The target was a DUF3622 domain-containing protein from Gammaproteobacteria.

Target sequence: MAQGKKYDIRVTENDGSWTAEIVRKISTRKTKVTKRQDGFGSEAEAQSWGEETLNSFLQQQVERNQRKAAQRTEREAQALRQAAKAEQKRAERAAAAETDDADYDDYDDEYDD

Starting minibinder sequence: SEKKIKKKIKKLFAKGFKDALKRAKDDPGKLREAMDEGLDEAEDFAQKNHPEAFEIINDFTDELKDHDTPKEMIEAGEDYREELNELLDQ

Modelled complex:
């Protein structure tokens, strides 16, 4: 509920025509208009549009936020796989350096790079 | 501490926003991507440490998809930075 209060509906009249706006609270004294529709014939129609539009907008926002969180989780998993692959490559290089050490013969020193 | 977490989130957002503007200075068409990438660290840290801040940052990067010009994206970033700072200064 607290997060749903980031947005509010603002209805205003101008010359007998009504405008509905979906506004986001930026700070205590500042809002920004996110969506706007004018030309309504009544306050009730503008308010109804605002309520329907805000509900749909919030639902879409929740879906996008969930998708982004899932993408971030997958990116973290990829980073862990890349780190494990790099560690494996490092271990394979170290093991390759040790294969020439059957009798402590370390002539293969040029290939550890 | 919560104070250190809030300070770090503000720093990461500001750094990411500034870095994105630098990256897109010579290529304005890259601004949306640069902002998405630049704020990645702020989103990661906030997701783990301050869910309300994460939502604000995520709302900003999601809104970038609705803007067509660098001016709109920059204005949105300034608005969301102000919103984030007010939340964290509570």
């Amino acid at each position: 509920m607290a997060q749903g209060k980031k947005y509010d509906i603002r209805v205003t009249e101008n010359d007998g025509s009504w405008t509905a706006e979906i506004v986001r609270k930026i700070s205590t004294r500042k809002t920004k208009v996110t969506k706007r529709q004018d030309g309504f014939g009544s306050e009730a129609e503008a308010q109804s549009w605002g309520e329907e539009t805000l509900n749909s907008f919030l639902q879409q926002q929740v879906e996008r936020n969930q998708r982004k969180a899932a993408q971030r989780t997958e990116r973290e998993a990829q980073a862990l796989r890349q780190a494990a692959k790099a560690e494996q490559k490092r271990a394979e290089r170290a093991a390759a350096a040790e294969t020439d050490d059957a009798d402590y013969d370390d002539y293969d020193d040029e290939y550890d790079d | 501490s919560e104070k250190k977490i809030k300070k770090k989130i503000k720093k990461l957002f500001a750094k990411g926003f500034k870095d994105a503007l630098k990256r897109a200075k010579d290529d304005p068409g890259k601004l949306r991507e640069a902002m998405d990438e630049g704020l990645d660290e702020a989103e990661d840290f906030a997701q783990k440490n301050h869910p309300e801040a994460f939502e604000i940052i995520n709302d900003f990067t999601d809104e970038l998809k609705d803007h067509d010009t660098p001016k709109e994206m920059i204005e949105a970033g300034e608005d969301y930075r102000e919103e984030l700072n007010e939340l964290l200064d509570q």

All structures and binding outcomes described here were computed, not measured.

## Variant 1: E43D, D59F

Predicted binding was reduced by E43D in binder helix 2 with D59F in helix 3. Originally, Glu43 formed salt bridges with target Lys68 and Arg72, and Asp59 with target Lys6 and Arg24. The variant could not be placed reliably, so lost charge pairing was only a possible cause. The starting design remained the baseline.

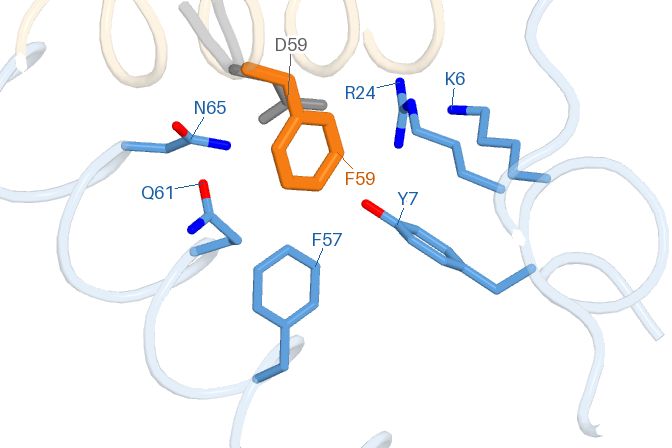
D59F near target Lys6, Arg24 and Gln61, with the old side chain gray, the new one orange and target residues blue. These views use one predicted model apiece and draw its polar contacts as dashes; only those that persist from model to model count as bonds in the text.

## Variant 2: E55P, E82Q

E55P in helix 3 and E82Q in helix 4 left predicted binding essentially unchanged. Their respective salt bridges to target Lys6 and Lys30 disappeared. The binder shifted, however, and new pairs, including its Asp36 with target Arg64, may have compensated. Neither mutation was kept.

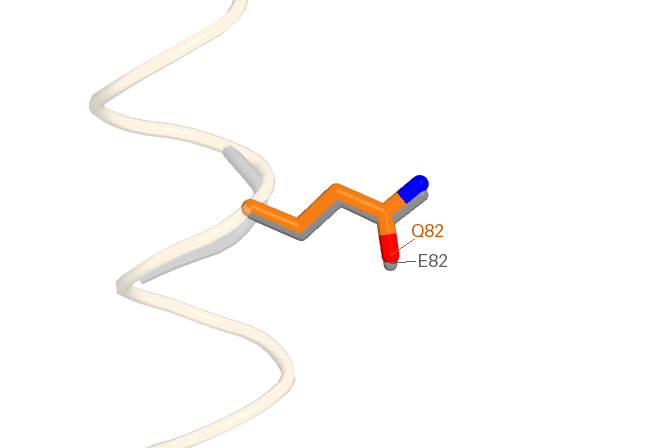
E82Q, with the old binder laid onto the new pose and no target residue close enough to draw.

## Variant 3: E63M, D79P

Predicted affinity held steady with E63M in helix 3 and D79P in helix 4. Both positions lost salt bridges to target Lys32, and Met63 rested against target Arg24. Helix 2 of the repositioned binder gained bridges to target Arg64 and Lys68, perhaps offsetting the losses. The baseline stayed.

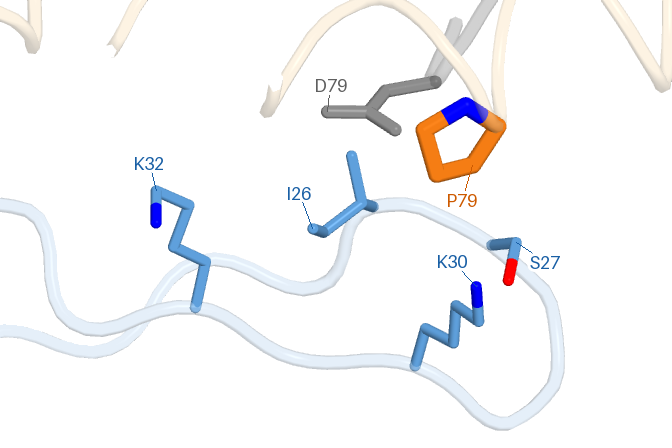
D79P near target Ile26, Lys30 and Lys32.

## Variant 4: N58Q, D59N, D62N

With N58Q, D59N and D62N in helix 3, predicted binding was about the same. Binder Gln58 preserved a hydrogen bond to target Asn65. The new asparagines gave up salt bridges but stayed engaged, Asn59 touching target Arg24 and Asn62 hydrogen-bonding to target Arg64 and Asn65. The set was not carried forward.

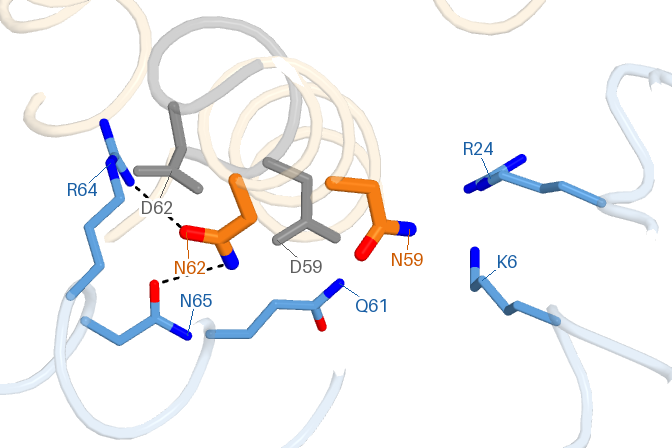
D59N and D62N near target Arg24, Arg64 and Asn65.

## Variant 5: D40N, D59E, E83K

Together, D40N, D59E and E83K were predicted to impair binding. Binder Asp40 had paired with target Arg72, while binder Asp59 and Glu83 shared target Arg24. Lys83 might have repelled that arginine, but no dependable structure emerged to show it.

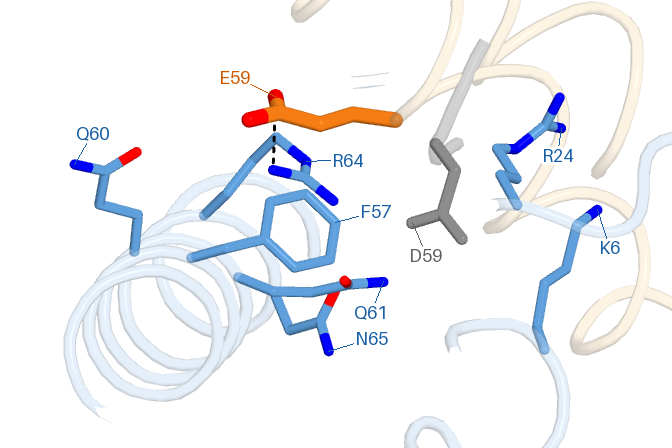
D59E near target Lys6, Arg24 and Gln61.

## Variant 6: N58Q, D66L

Predicted affinity increased greatly with N58Q and D66L, and this variant became the baseline. In helix 3, Asp66 had made no lasting contact, whereas Leu66 nestled against target Thr34 and Phe57 and formed a backbone hydrogen bond with target Lys35. Binder Gln58 still bonded to target Asn65. The binder also shifted, pairing its Asp36 and Asp40 with target Arg64 and Lys68, respectively. Burying nonpolar surface around the leucine was a plausible explanation, although neither mutation was tested alone.

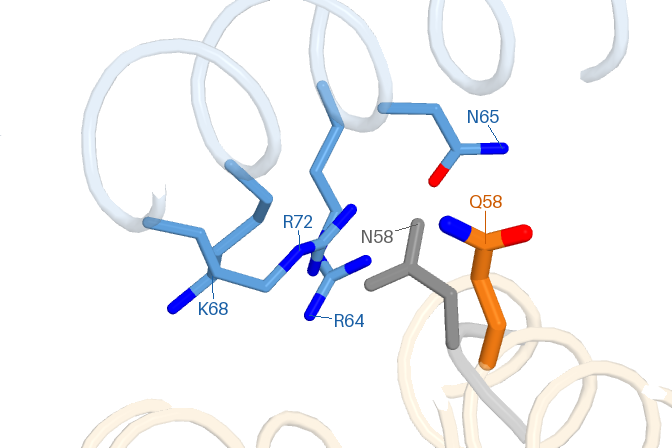
N58Q near target Arg64, Asn65 and Lys68.

## Variant 7: E43R, D59N

E43R with D59N made predicted binding much weaker. The mutations removed acids that had paired with target Arg72, Lys6 and Arg24, and the binder's placement became uncertain. Since D59N had been tolerated in variant 4, suspicion fell on Arg43, a positive charge introduced beside a positive target helix.

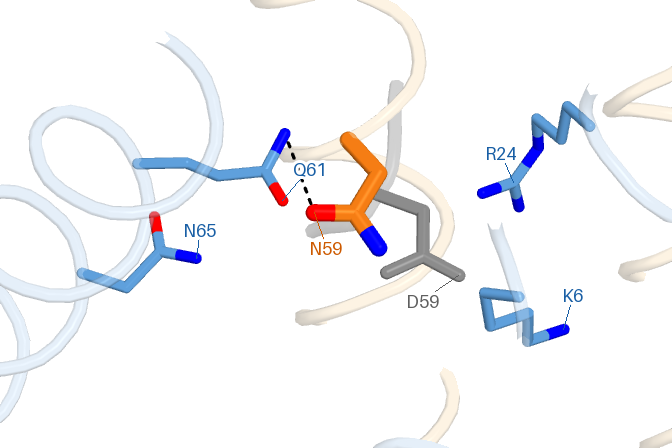
D59N near target Lys6 and Arg24.

## Variant 8: D40A, L66E

D40A and L66E were predicted to destabilize the complex. Binder Ala40 lost the bridge to target Lys68, while binder Glu66 exchanged packing against target Thr34 and Phe57 for a bridge to target Lys35. The new charge pair apparently could not repay the combined losses.

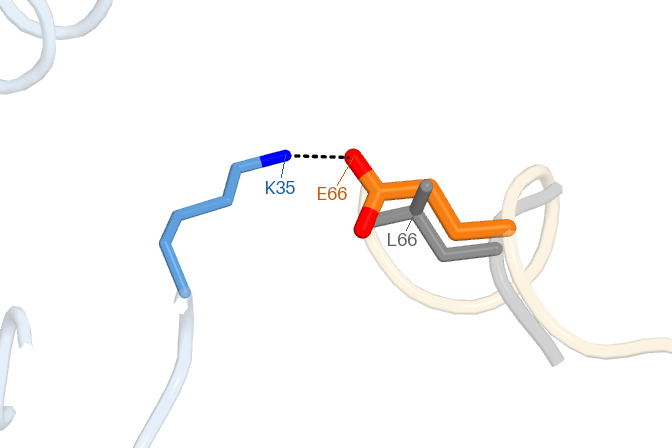
L66E near target Lys35, with the old binder laid onto the new pose.

## Variant 9: D40V, E63Y, E75Q

Predicted affinity decreased sharply with D40V, E63Y and E75Q. Binder Asp40 and Glu75 had bridged to target Lys68 and Lys32, and binder Glu63 had hydrogen-bonded to target Tyr7. No reliable arrangement was found, possibly because removing these acids weakened attraction to a basic surface.

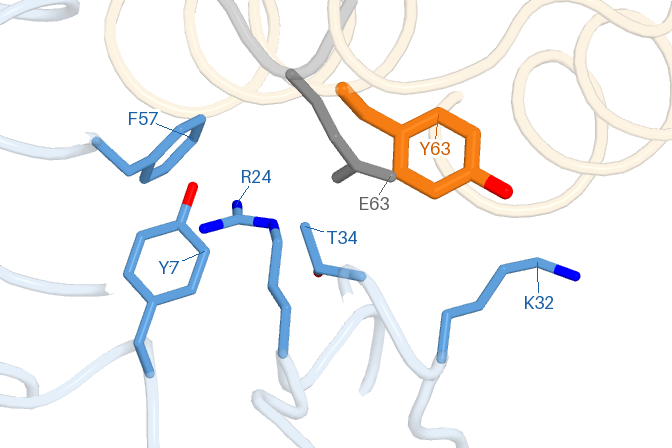
E63Y near target Tyr7, Arg24 and Thr34.

## Variant 10: D36Y, E83M

Combining D36Y and E83M reduced predicted binding. Asp36 in binder helix 2 had bridged target Arg64 and Lys68, but tyrosine found no steady partner. Met83 in helix 4 lay against target Arg24 and Ile26 without the former salt bridge. Bulk seemed a poor substitute for charge in this pair.

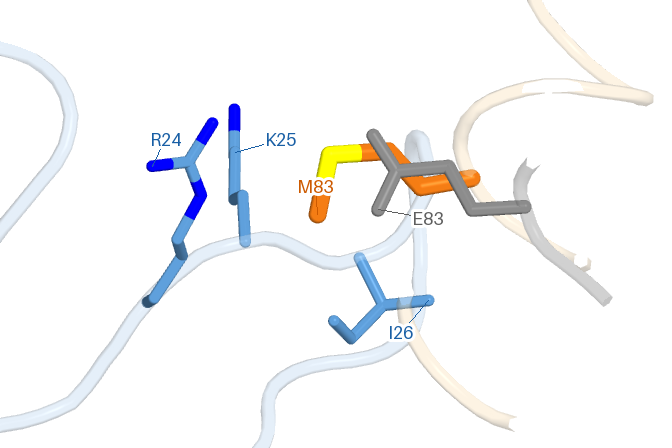
E83M near target Arg24 and Ile26.

## Variant 11: D62N

On its own, D62N improved predicted binding and joined the baseline. Binder Asn62 gave up the salt bridge to target Arg64, kept a hydrogen bond to target Asn65, and packed against target Phe57 as well as Gln61. A neutral amide is cheaper to bury than a carboxylate, which may have suited this aromatic neighbor. Elsewhere, binder His67 gained a hydrogen bond to the backbone of target Thr34.

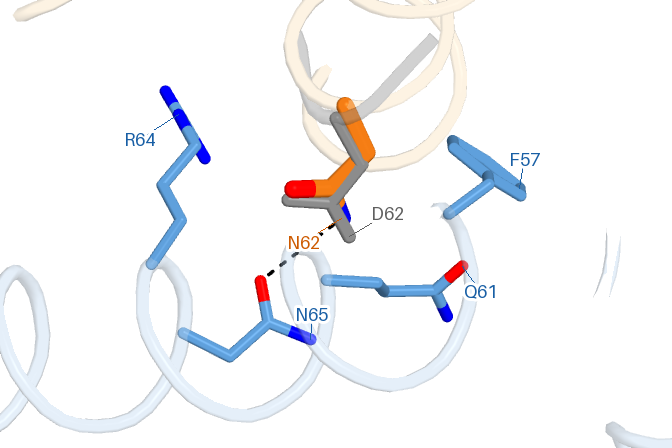
D62N near target Phe57, Gln61, Arg64 and Asn65.

## Variant 12: D40N, E63P, E83K

D40N, E63P and E83K were predicted to impair binding severely. Binder Asp40 had paired with target Lys68, and both glutamates with target Arg24. Proline could also have distorted helix 3, though without a trustworthy structure the cause stayed unresolved.

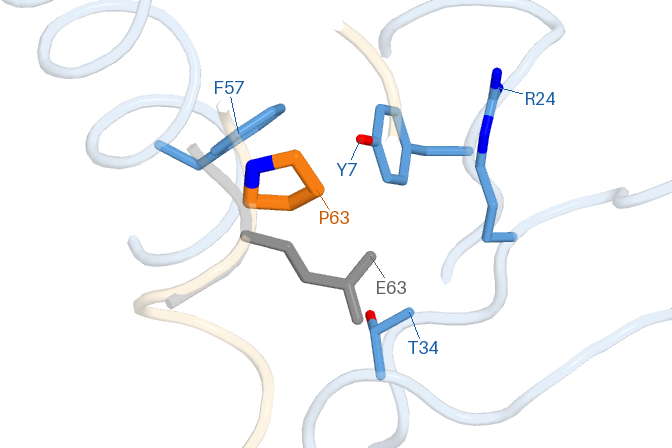
E63P near target Tyr7, Arg24 and Thr34.

## Variant 13: D40Y, E63I, K65Q

Predicted binding was far weaker with D40Y, E63I and K65Q. Binder Lys65 had touched target Gln60, and the replaced acids had paired with target Lys68 and Arg24. Tyrosine and isoleucine cannot form those bridges, a likely cost, but the complex was too uncertain to inspect.

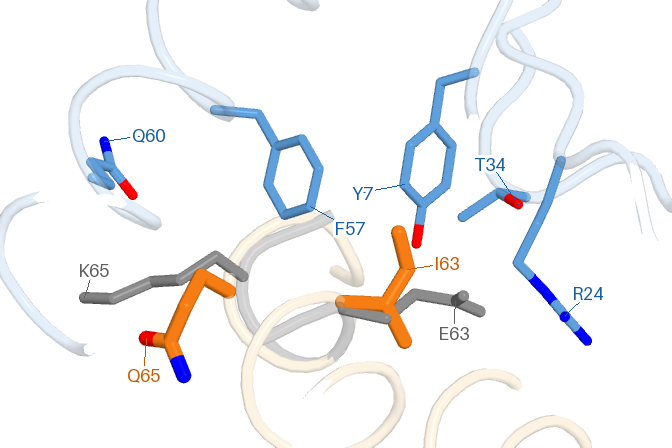
E63I and K65Q near target Tyr7, Arg24 and Gln60, with the variant laid onto the earlier design's pose.

## Variant 14: Y80E

The single mutation Y80E in helix 4 greatly decreased predicted affinity. Binder Tyr80 had both packed against and hydrogen-bonded to target Arg24. Glutamate formed salt bridges with target Arg24 and Lys32, so the contacts alone did not explain the drop. Perhaps the aromatic ring offered a fit that charge could not replace.

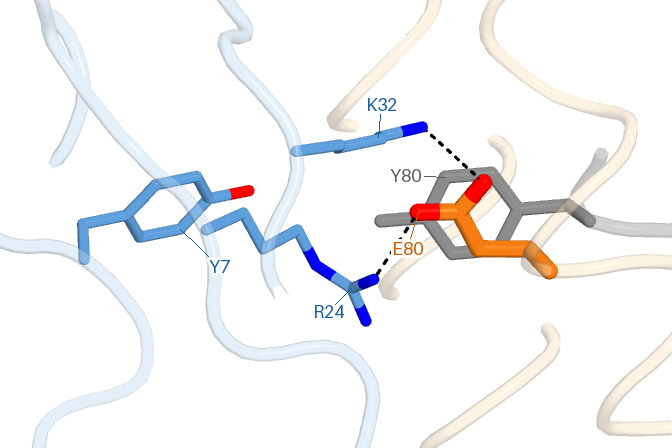
Y80E near target Tyr7, Arg24 and Lys32.

## Variant 15: Q47A, E63W

Q47A with E63W was predicted to destabilize the complex substantially. Ala47 in binder helix 2 still touched target Arg72. Binder Trp63 leaned on target Lys32 and Thr34 but lost glutamate's bonds to target Tyr7 and Arg24. These polar links probably mattered in this pose, unlike the different contact Glu63 had lost in variant 3.

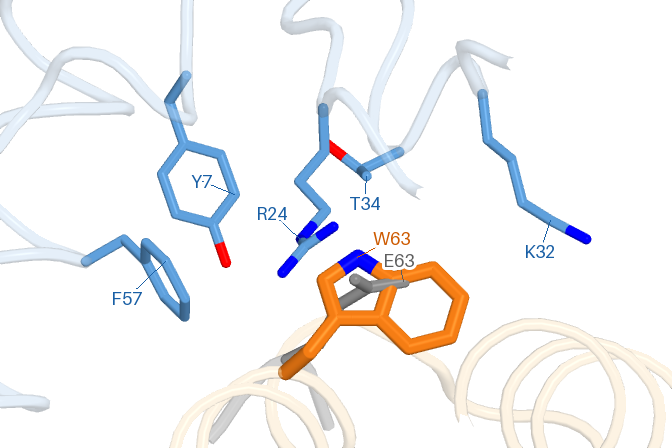
E63W near target Tyr7, Arg24, Lys32 and Thr34.

## Variant 16: Q47H, Q58N, T61L

Predicted binding was stronger with Q47H, Q58N and T61L, and all were carried forward. Binder His47 maintained contact with target Arg72, and the restored Asn58 bonded to target Asn65. Binder Leu61 replaced a hydrogen bond to target Arg64 with packing, possibly favoring arginine's hydrocarbon stem. Binder Asp40 also gained a bridge to target Arg75. No mutation could be credited individually.

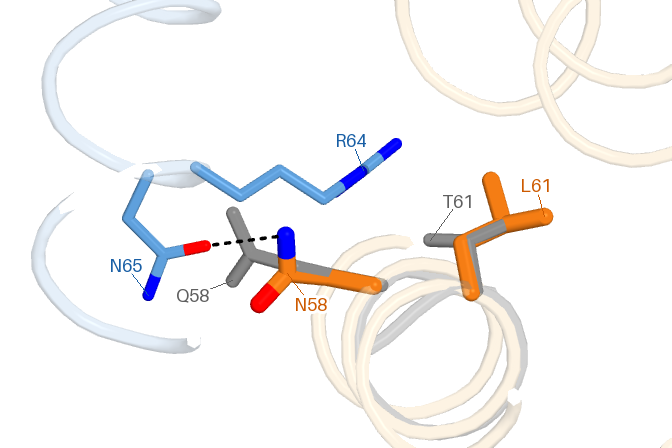
Q58N and T61L near target Arg64 and Asn65.

## Variant 17: N58S, D68N, Y80F

N58S, D68N and Y80F left predicted binding roughly unchanged and were not kept. Binder Ser58 lost the hydrogen bond to target Asn65, and Asn68, in a binder loop, only grazed its former partner, target Lys35. Binder Phe80 still lay against target Arg24, suggesting, alongside variant 14, that the ring mattered more than the hydroxyl.

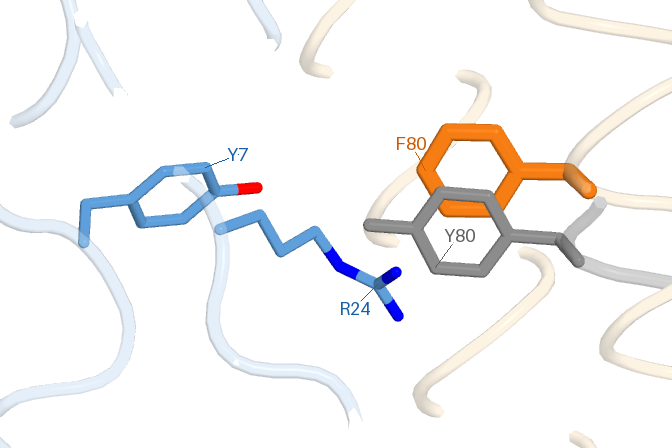
Y80F near target Tyr7 and Arg24.

## What the predictions favored

Variant 16 was best overall, with far stronger predicted binding than the start and a confidently modelled interface. Its net mutations were Q47H, T61L, D62N and D66L.

Final sequence: SEKKIKKKIKKLFAKGFKDALKRAKDDPGKLREAMDEGLDEAEDFAHKNHPEAFEIINDFLNELKLHDTPKEMIEAGEDYREELNELLDQ

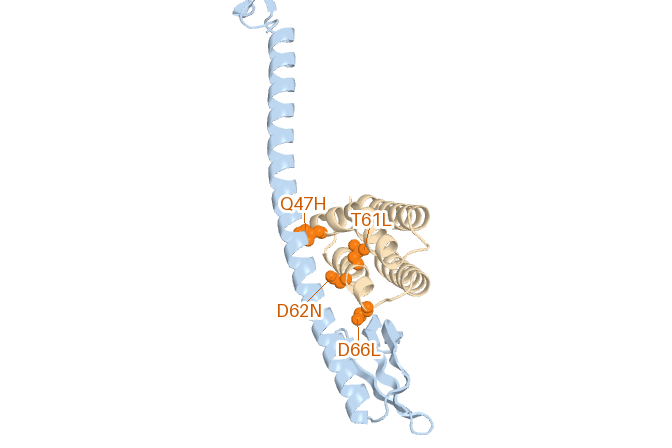
The final complex, with the target pale blue, the binder pale orange and side chains differing from the start as orange spheres.

The predictions favored uncharged packing flanked by acids. Binder Leu66 and the neutral Asn62 covered target Phe57, while binder Leu61 lay against target Arg64. Binder Asp36, Asp40 and Glu43 faced the target helix bearing Arg64, Lys68 and Arg75. Target Arg24 was best served by binder Glu63 and Glu83 together with an aromatic ring at position 80. Binder position 58 accepted several polar side chains.

The results argued against acids at binder positions 62, 66 and 80, even where they formed salt bridges. They also discouraged positive charges at binder positions 43 and 83 and, in the final pose, removing the acids at 36, 40 and 63. Only the preferences at 62 and 80 rested on single mutations; the others were inferred from combinations.